# Interface mutations in a minibinder against 4-diphosphocytidyl-2C-methyl-D-erythritol synthase

The target was bacterial 4-diphosphocytidyl-2C-methyl-D-erythritol synthase.

Target sequence: MAGVLLAAGSGSRFGTPKALVEFAGERLVDRGVRLLRDGGCDPVIVVLGAADADVPGALTVHNPGWATGMGSSLRAGLDAVPESAQAVVIALVDQPLVTAEAVRRLAAAFAAGAAVAVATYRGAPRNPVLIARPHFAEVARMATGDVGARPFLRAHPDLVTGVPCDDVGDPADIDVPEDLRSLGGR

Starting minibinder: MESRLARQRRLLAEYLGSPEAADRFLEAFRADVEHDAGHVHPGDPEGQREYEEAANSFLDAFLDRVSQ

In silico complex, binder last:
Amino acid sequence: MAGVLLAAGSGSRFGTPKALVEFAGERLVDRGVRLLRDGGCDPVIVVLGAADADVPGALTVHNPGWATGMGSSLRAGLDAVPESAQAVVIALVDQPLVTAEAVRRLAAAFAAGAAVAVATYRGAPRNPVLIARPHFAEVARMATGDVGARPFLRAHPDLVTGVPCDDVGDPADIDVPEDLRSLGGR
Amino acid sequence: MESRLARQRRLLAEYLGSPEAADRFLEAFRADVEHDAGHVHPGDPEGQREYEEAANSFLDAFLDRVSQ
Repeated sequence: MAGVLLAAGSGSRFGTPKALVEFAGERLVDRGVRLLRDGGCDPVIVVLGAADADVPGALTVHNPGWATGMGSSLRAGLDAVPESAQAVVIALVDQPLVTAEAVRRLAAAFAAGAAVAVATYRGAPRNPVLIARPHFAEVARMATGDVGARPFLRAHPDLVTGVPCDDVGDPADIDVPEDLRSLGGR
Repeated sequence: MESRLARQRRLLAEYLGSPEAADRFLEAFRADVEHDAGHVHPGDPEGQREYEEAANSFLDAFLDRVSQ
């Protein structure tokens, strides 16, 4: 299965693109690539937008439409998934409490026959999300504005397997520089 | 005086609704952080400790927010 890391955001509250924001001496984009790789994804595709950066160990895709929202970045990422990959795991660059175990649980659900698997946290579907290849096109069509796969998940509850992950992570994102200063960041 | 780990476990148990879920969270969190610290700072114990401290500080800040 391939991995797609959505890393296109401008990071306006940080004064730098979120992909390049550092967490404990490591860029968020590099952490996100390692997360997907350790979860069993190969290749890992990084969708950039505001950032212009080299990302070792990943296939980078630049989304010139990044300012229109997450939907265009998700479409760009899905388009770059190799035809040999039968599924994709989608993760966000700014969720440092999401762990590789969540990715592994989605992969296990796919191996057991799930068409779409979503990490749930306290019952709420969040990220990461696994999508089997037959559904890539419809997910891409439904991804609009600043929403990603959620329109598809809402439209096809019969295809979606909720995978509890609240005991191995949380989808809390990094919103402001204070989150990093309390973590010993610059 | 409550240790950092004891506080993390208590607040996670409130947030997740069970002490067992809190224990699994902390086990997974520590395993991930130790693995990542070794990857980011290979052969550098001081850098690894700084990475671990940064990760624990982020978890503490998250727990402060959700416990309010």

All structures and effects were derived by computation, and none was measured experimentally.

## Helix 3 and the target loops

The first candidate carried Phe62Tyr in binder helix 3, where the phenylalanine lay against target Leu97, Asp170 and Ala172. The result was a loss in predicted affinity relative to the parent, the best design at that point. The variant could not be placed reliably on the target. One possibility is that the added hydroxyl found no partner to offset the cost of burying it.

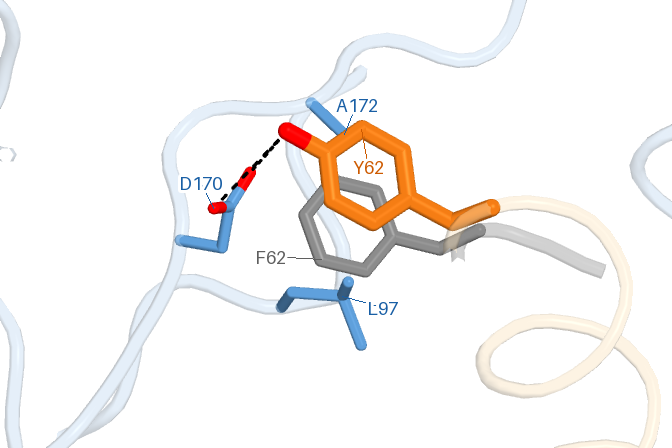
Phe62Tyr beside target Leu97, Asp170 and Ala172, with the old side chain gray, the new one orange and target residues blue. Here and below, any dashes link polar atoms that lie close in one sampled model; the text goes by what most predictions agree on, which may be fewer bonds.

Ala54Leu enlarged a helix 3 side chain that touched target Ala24. Introduced into the parent, it reduced predicted binding. No dependable binding mode emerged, which may mean that a site suited to a methyl group had little room for leucine.

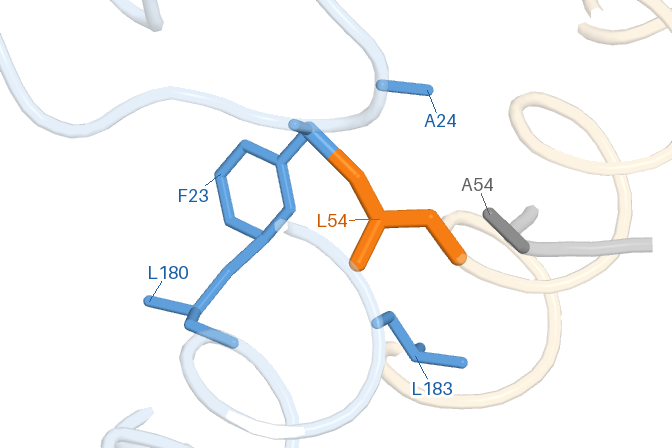
Ala54Leu with target Phe23, Ala24, Leu180 and Leu183.

His41Leu/Phe58Val changed a loop histidine that grazed target Ala24 and a helix 3 phenylalanine set among target Phe23, Pro96, Leu97, Ile174 and Leu183. The variant was predicted to bind about as strongly as the parent, which was retained. Leu41 made no persistent contact, while Val58 kept only target Phe23 and Ile174. A smaller hydrophobic residue apparently sufficed, although neither mutation was tested alone.

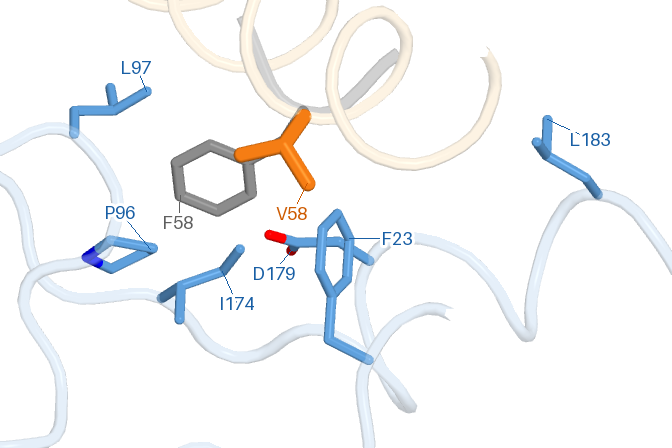
Phe58Val with target Phe23, Pro96, Leu97, Ile174 and Leu183.

Tyr51Phe/Phe62Tyr removed the hydroxyl from a helix 3 residue touching target Ala24 and again added one to the ring beside target Leu97, Asp170 and Ala172. Predicted affinity fell, and the binder's placement was uncertain. Phe62Tyr had done the same alone, so the effect of Tyr51Phe remained unknown.

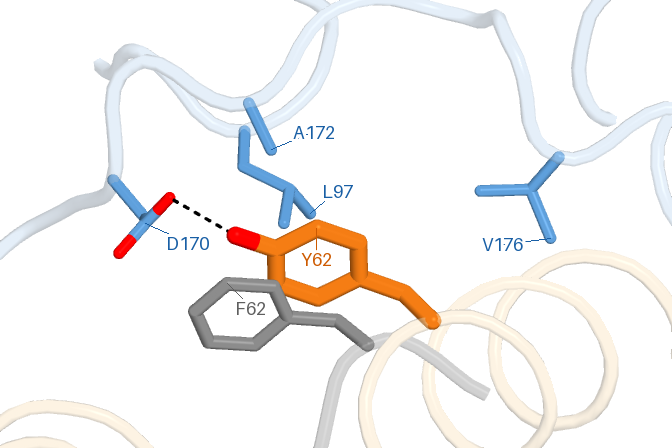
Phe62Tyr with target Leu97, Asp170, Ala172 and Val176.

Arg24His/Ser57Met replaced a helix 2 arginine salt-bridged to target Asp167 and a helix 3 serine that touched target Leu183 and hydrogen-bonded to the backbone of target Ser182. Together they produced essentially no net change in modelled binding and were not kept. His24 still touched target Asp167 and Met57 target Leu183, but both polar interactions disappeared. These may have contributed little, or methionine's nonpolar surface may have compensated.

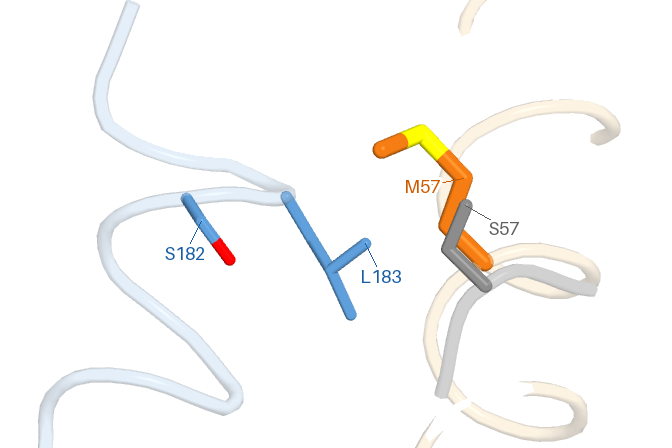
Ser57Met with target Ser182 and Leu183.

Phe58Tyr/Arg65Gly added a hydroxyl to the ring lodged among target Phe23, Pro96, Leu97, Ile174 and Leu183, and removed a helix 3 arginine paired with target Asp179. This variant was predicted to bind much more strongly and became the parent. The binder shifted on the target, and Gly65 had no stable contact. Tyr58 left target Leu183 but kept the other hydrophobic neighbors and hydrogen-bonded to the backbone of target Asp173. A satisfied hydroxyl on a well-packed ring plausibly helped, although its share could not be separated from that of Arg65Gly.

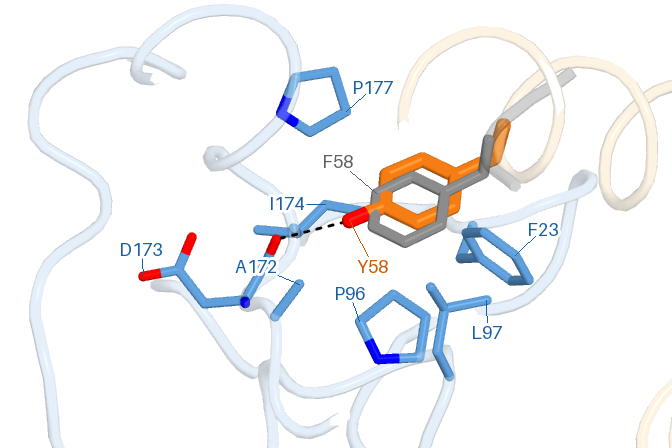
Phe58Tyr with target Phe23, Pro96, Leu97, Asp173 and Ile174.

Ala55Phe replaced a helix 3 alanine resting against target Phe23. The outcome was a large loss in predicted affinity. Phe55 reached target Arg31 as well as Phe23, and binder Tyr51 gained a hydrogen bond to target Arg34. These contacts did not explain the loss.

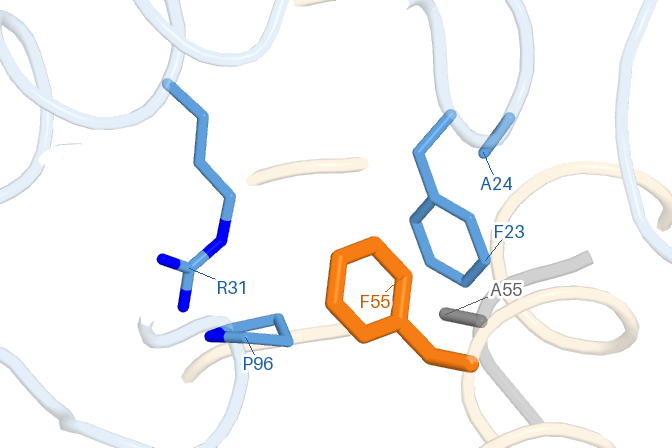
Ala55Phe with target Phe23, Ala24, Arg31 and Pro96.

## Polar contacts and neighboring rings in helices 2 and 3

Asp36Asn neutralized a helix 2 residue that formed a salt bridge with target Arg34 and also lay near target Asp38. In the parent, it produced a gain in predicted binding and was carried forward. Asn36 held target Arg34 through a hydrogen bond, while binder Asp32 exchanged its hydrogen bond to the backbone of target Ala100 for a salt bridge with target Arg31. The amide probably relieved repulsion from target Asp38 while preserving a polar contact.

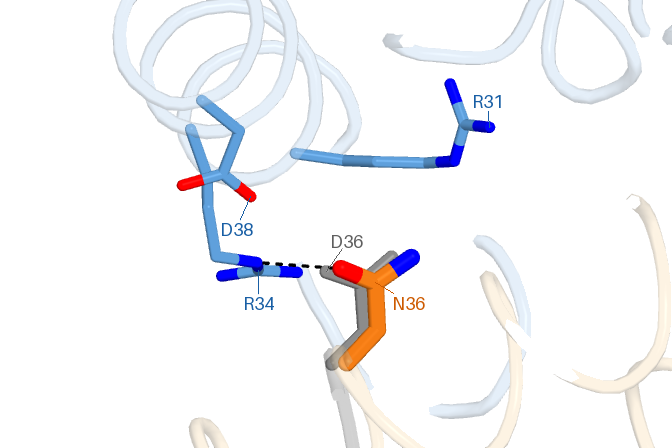
Asp36Asn with target Arg31, Arg34 and Asp38.

Tyr58Phe/Val66Glu removed the hydroxyl bonded to the backbone of target Asp173 and replaced a helix 3 valine that brushed target Leu180. The variant was predicted to bind less strongly. Phe58 stayed in the hydrophobic patch without the hydrogen bond, and Glu66 only skimmed target Arg122. This was consistent with a useful Tyr58 hydroxyl, though the new charge may also have mattered.

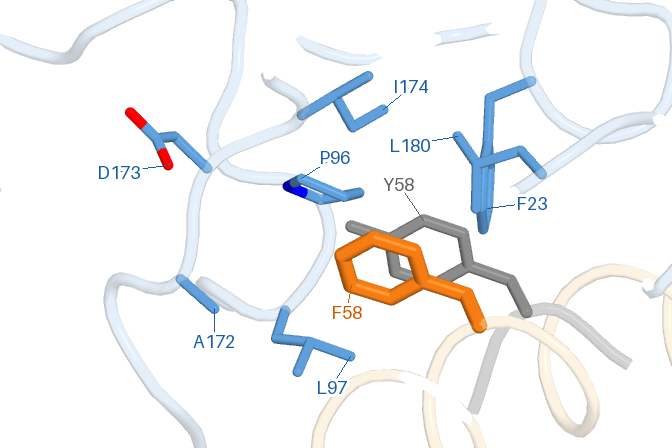
Tyr58Phe with target Phe23, Pro96, Leu97, Asp173, Ile174 and Leu180.

Phe25Arg altered a helix 2 residue that lay over target Asp167 and Gly169 and shared a backbone-to-backbone hydrogen bond with the former. Predicted affinity dropped sharply, and no reliable complex was obtained. Despite the acidic target residues nearby, a flat ring probably suited the exposed backbone at glycine better than a flexible, charged chain.

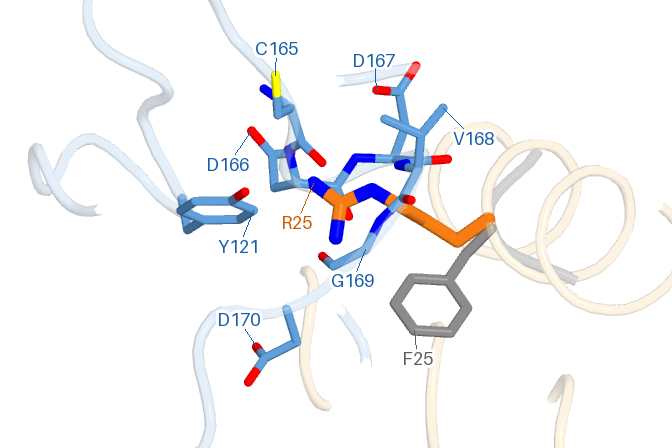
Phe25Arg, overlaid on the parent's pose, with target Asp166, Asp167, Val168, Gly169 and Asp170.

Ala21Glu/Phe62Tyr changed a helix 2 alanine in marginal contact with target Asp167 and the ring then touching target Leu97, Asp170, Ala172 and Val176. The pair greatly reduced modelled binding. The binder's position was unresolved. Glu21 may have repelled target Asp167, adding to the penalty seen earlier with Tyr62.

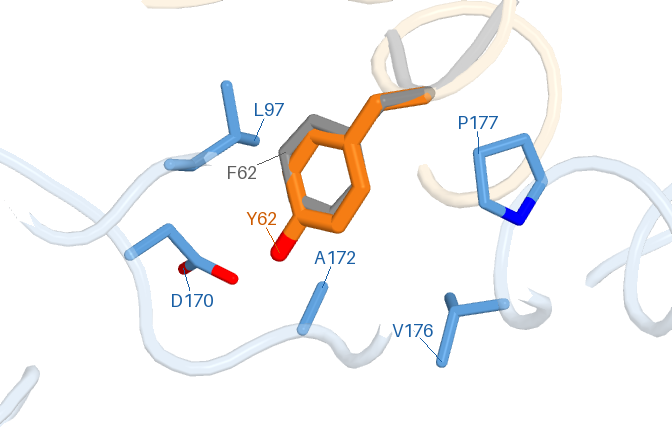
Phe62Tyr, overlaid on the parent's pose, with target Leu97, Asp170, Ala172 and Val176.

Tyr51Leu/Gly65Glu replaced a tyrosine that by then touched target Ala24 and hydrogen-bonded to target Glu26, along with a glycine just within reach of target Leu180. The variant was predicted to bind far less strongly and had no well-defined placement. Leucine could not supply the hydrogen bond, and Glu65 may have been repelled by target Asp179, once the partner of binder Arg65. Neither effect was isolated.

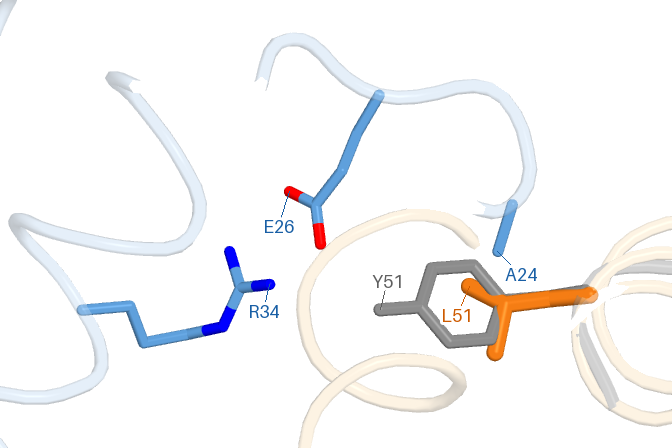
Tyr51Leu, overlaid on the parent's pose, with target Ala24, Glu26 and Arg34.

Arg24Pro substituted the helix 2 arginine salt-bridged to target Asp167. A large loss in predicted affinity followed, leaving no trustworthy model of the contacts. Because the His24 candidate had lost the same bridge without net cost, disruption of the helix by proline was the likelier cause, particularly next to the backbone hydrogen bond of binder Phe25.

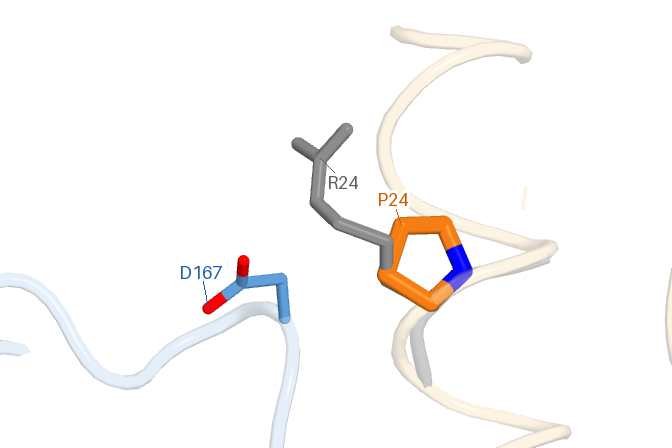
Arg24Pro, overlaid on the parent's pose, with target Asp167.

## The patch around target Phe23 and Leu97

Ala55Trp/Phe62Trp changed the alanine against target Phe23 and the phenylalanine against target Leu97, Asp170, Ala172 and Val176. Introduced together, they increased predicted binding, and the candidate became the parent. Trp55 spanned target Phe23, Arg31 and Pro96, while Trp62 kept target Leu97 and Asp170. Binder Tyr58 moved its hydrogen bond from the backbone of target Asp173 to that of Asp175, and binder Asp32 returned from target Arg31 to Ala100. The indole at position 55 may have helped by reaching target Pro96, which Phe55 had not, but Trp62 or the combination could equally have been responsible.

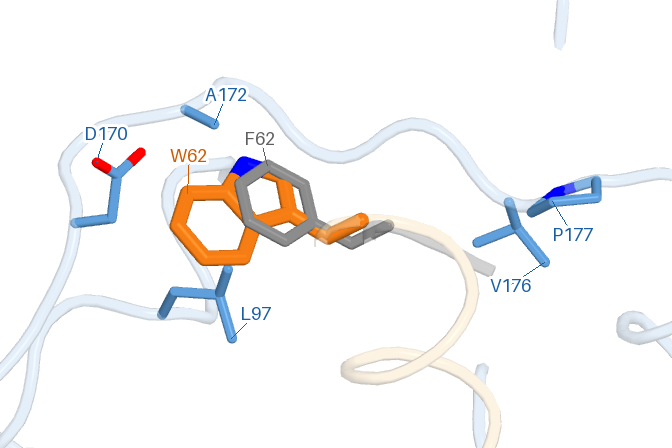
Phe62Trp with target Leu97, Asp170, Ala172 and Val176.

Ala54Glu/Tyr58Phe replaced an alanine touching target Phe23 and Ala24 and the tyrosine bonded to the backbone of target Asp175. The variant was predicted to bind much less strongly. Glu54 kept both neighbors and hydrogen-bonded to the backbone of target Ala24, whereas Phe58 retained its hydrophobic contacts but lost target Asp175. The missing hydroxyl, a larger side chain at position 54, or both probably outweighed the new bond.

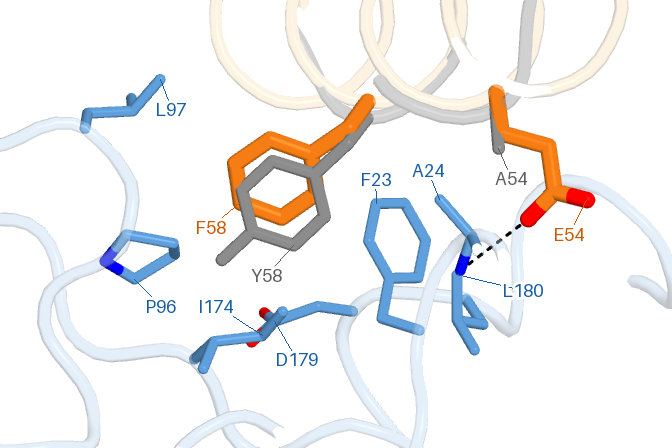
Ala54Glu/Tyr58Phe with target Phe23, Ala24, Pro96, Leu97 and Ile174.

## The whole interface

The best design was Asp36Asn/Ala55Trp/Phe58Tyr/Phe62Trp/Arg65Gly. Its interface was modelled with confidence, and its predicted binding far exceeded that of the starting design.

Final sequence: MESRLARQRRLLAEYLGSPEAADRFLEAFRADVEHNAGHVHPGDPEGQREYEEAWNSYLDAWLDGVSQ

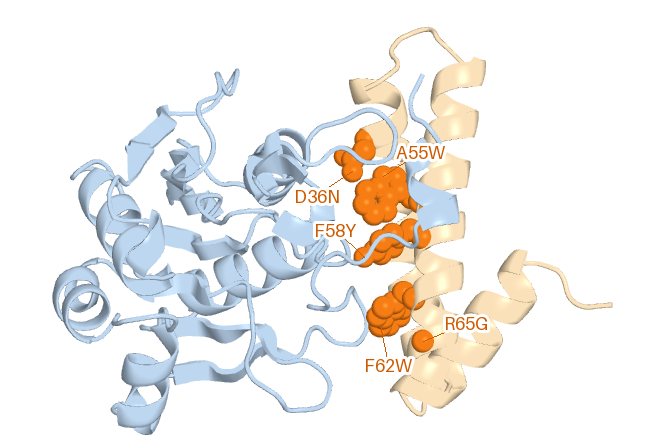
The final complex, with the target pale blue, the binder pale orange and the side chains that differ from the start as orange spheres.

The predictions favored an aromatic face on binder helix 3 against target Phe23, Pro96, Leu97 and Ile174. This meant tyrosine at position 58, with its hydroxyl reaching the target backbone, and tryptophans at 55 and 62, supported only as a pair. Alongside them, the best design kept a small Ala54 and a Tyr51 bonded to target Glu26, and it needed no salt bridge from position 65. On helix 2, the predictions favored Phe25 over target Asp167 and Gly169, and a neutral amide at position 36 near target Arg34 and Asp38.

They disfavored proline at binder position 24, arginine at 25, leucine at 54, tyrosine at 62 and phenylalanine introduced alone at 55. Glutamate at 21, 54, 65 or 66 also accompanied predicted losses, though always with a second mutation.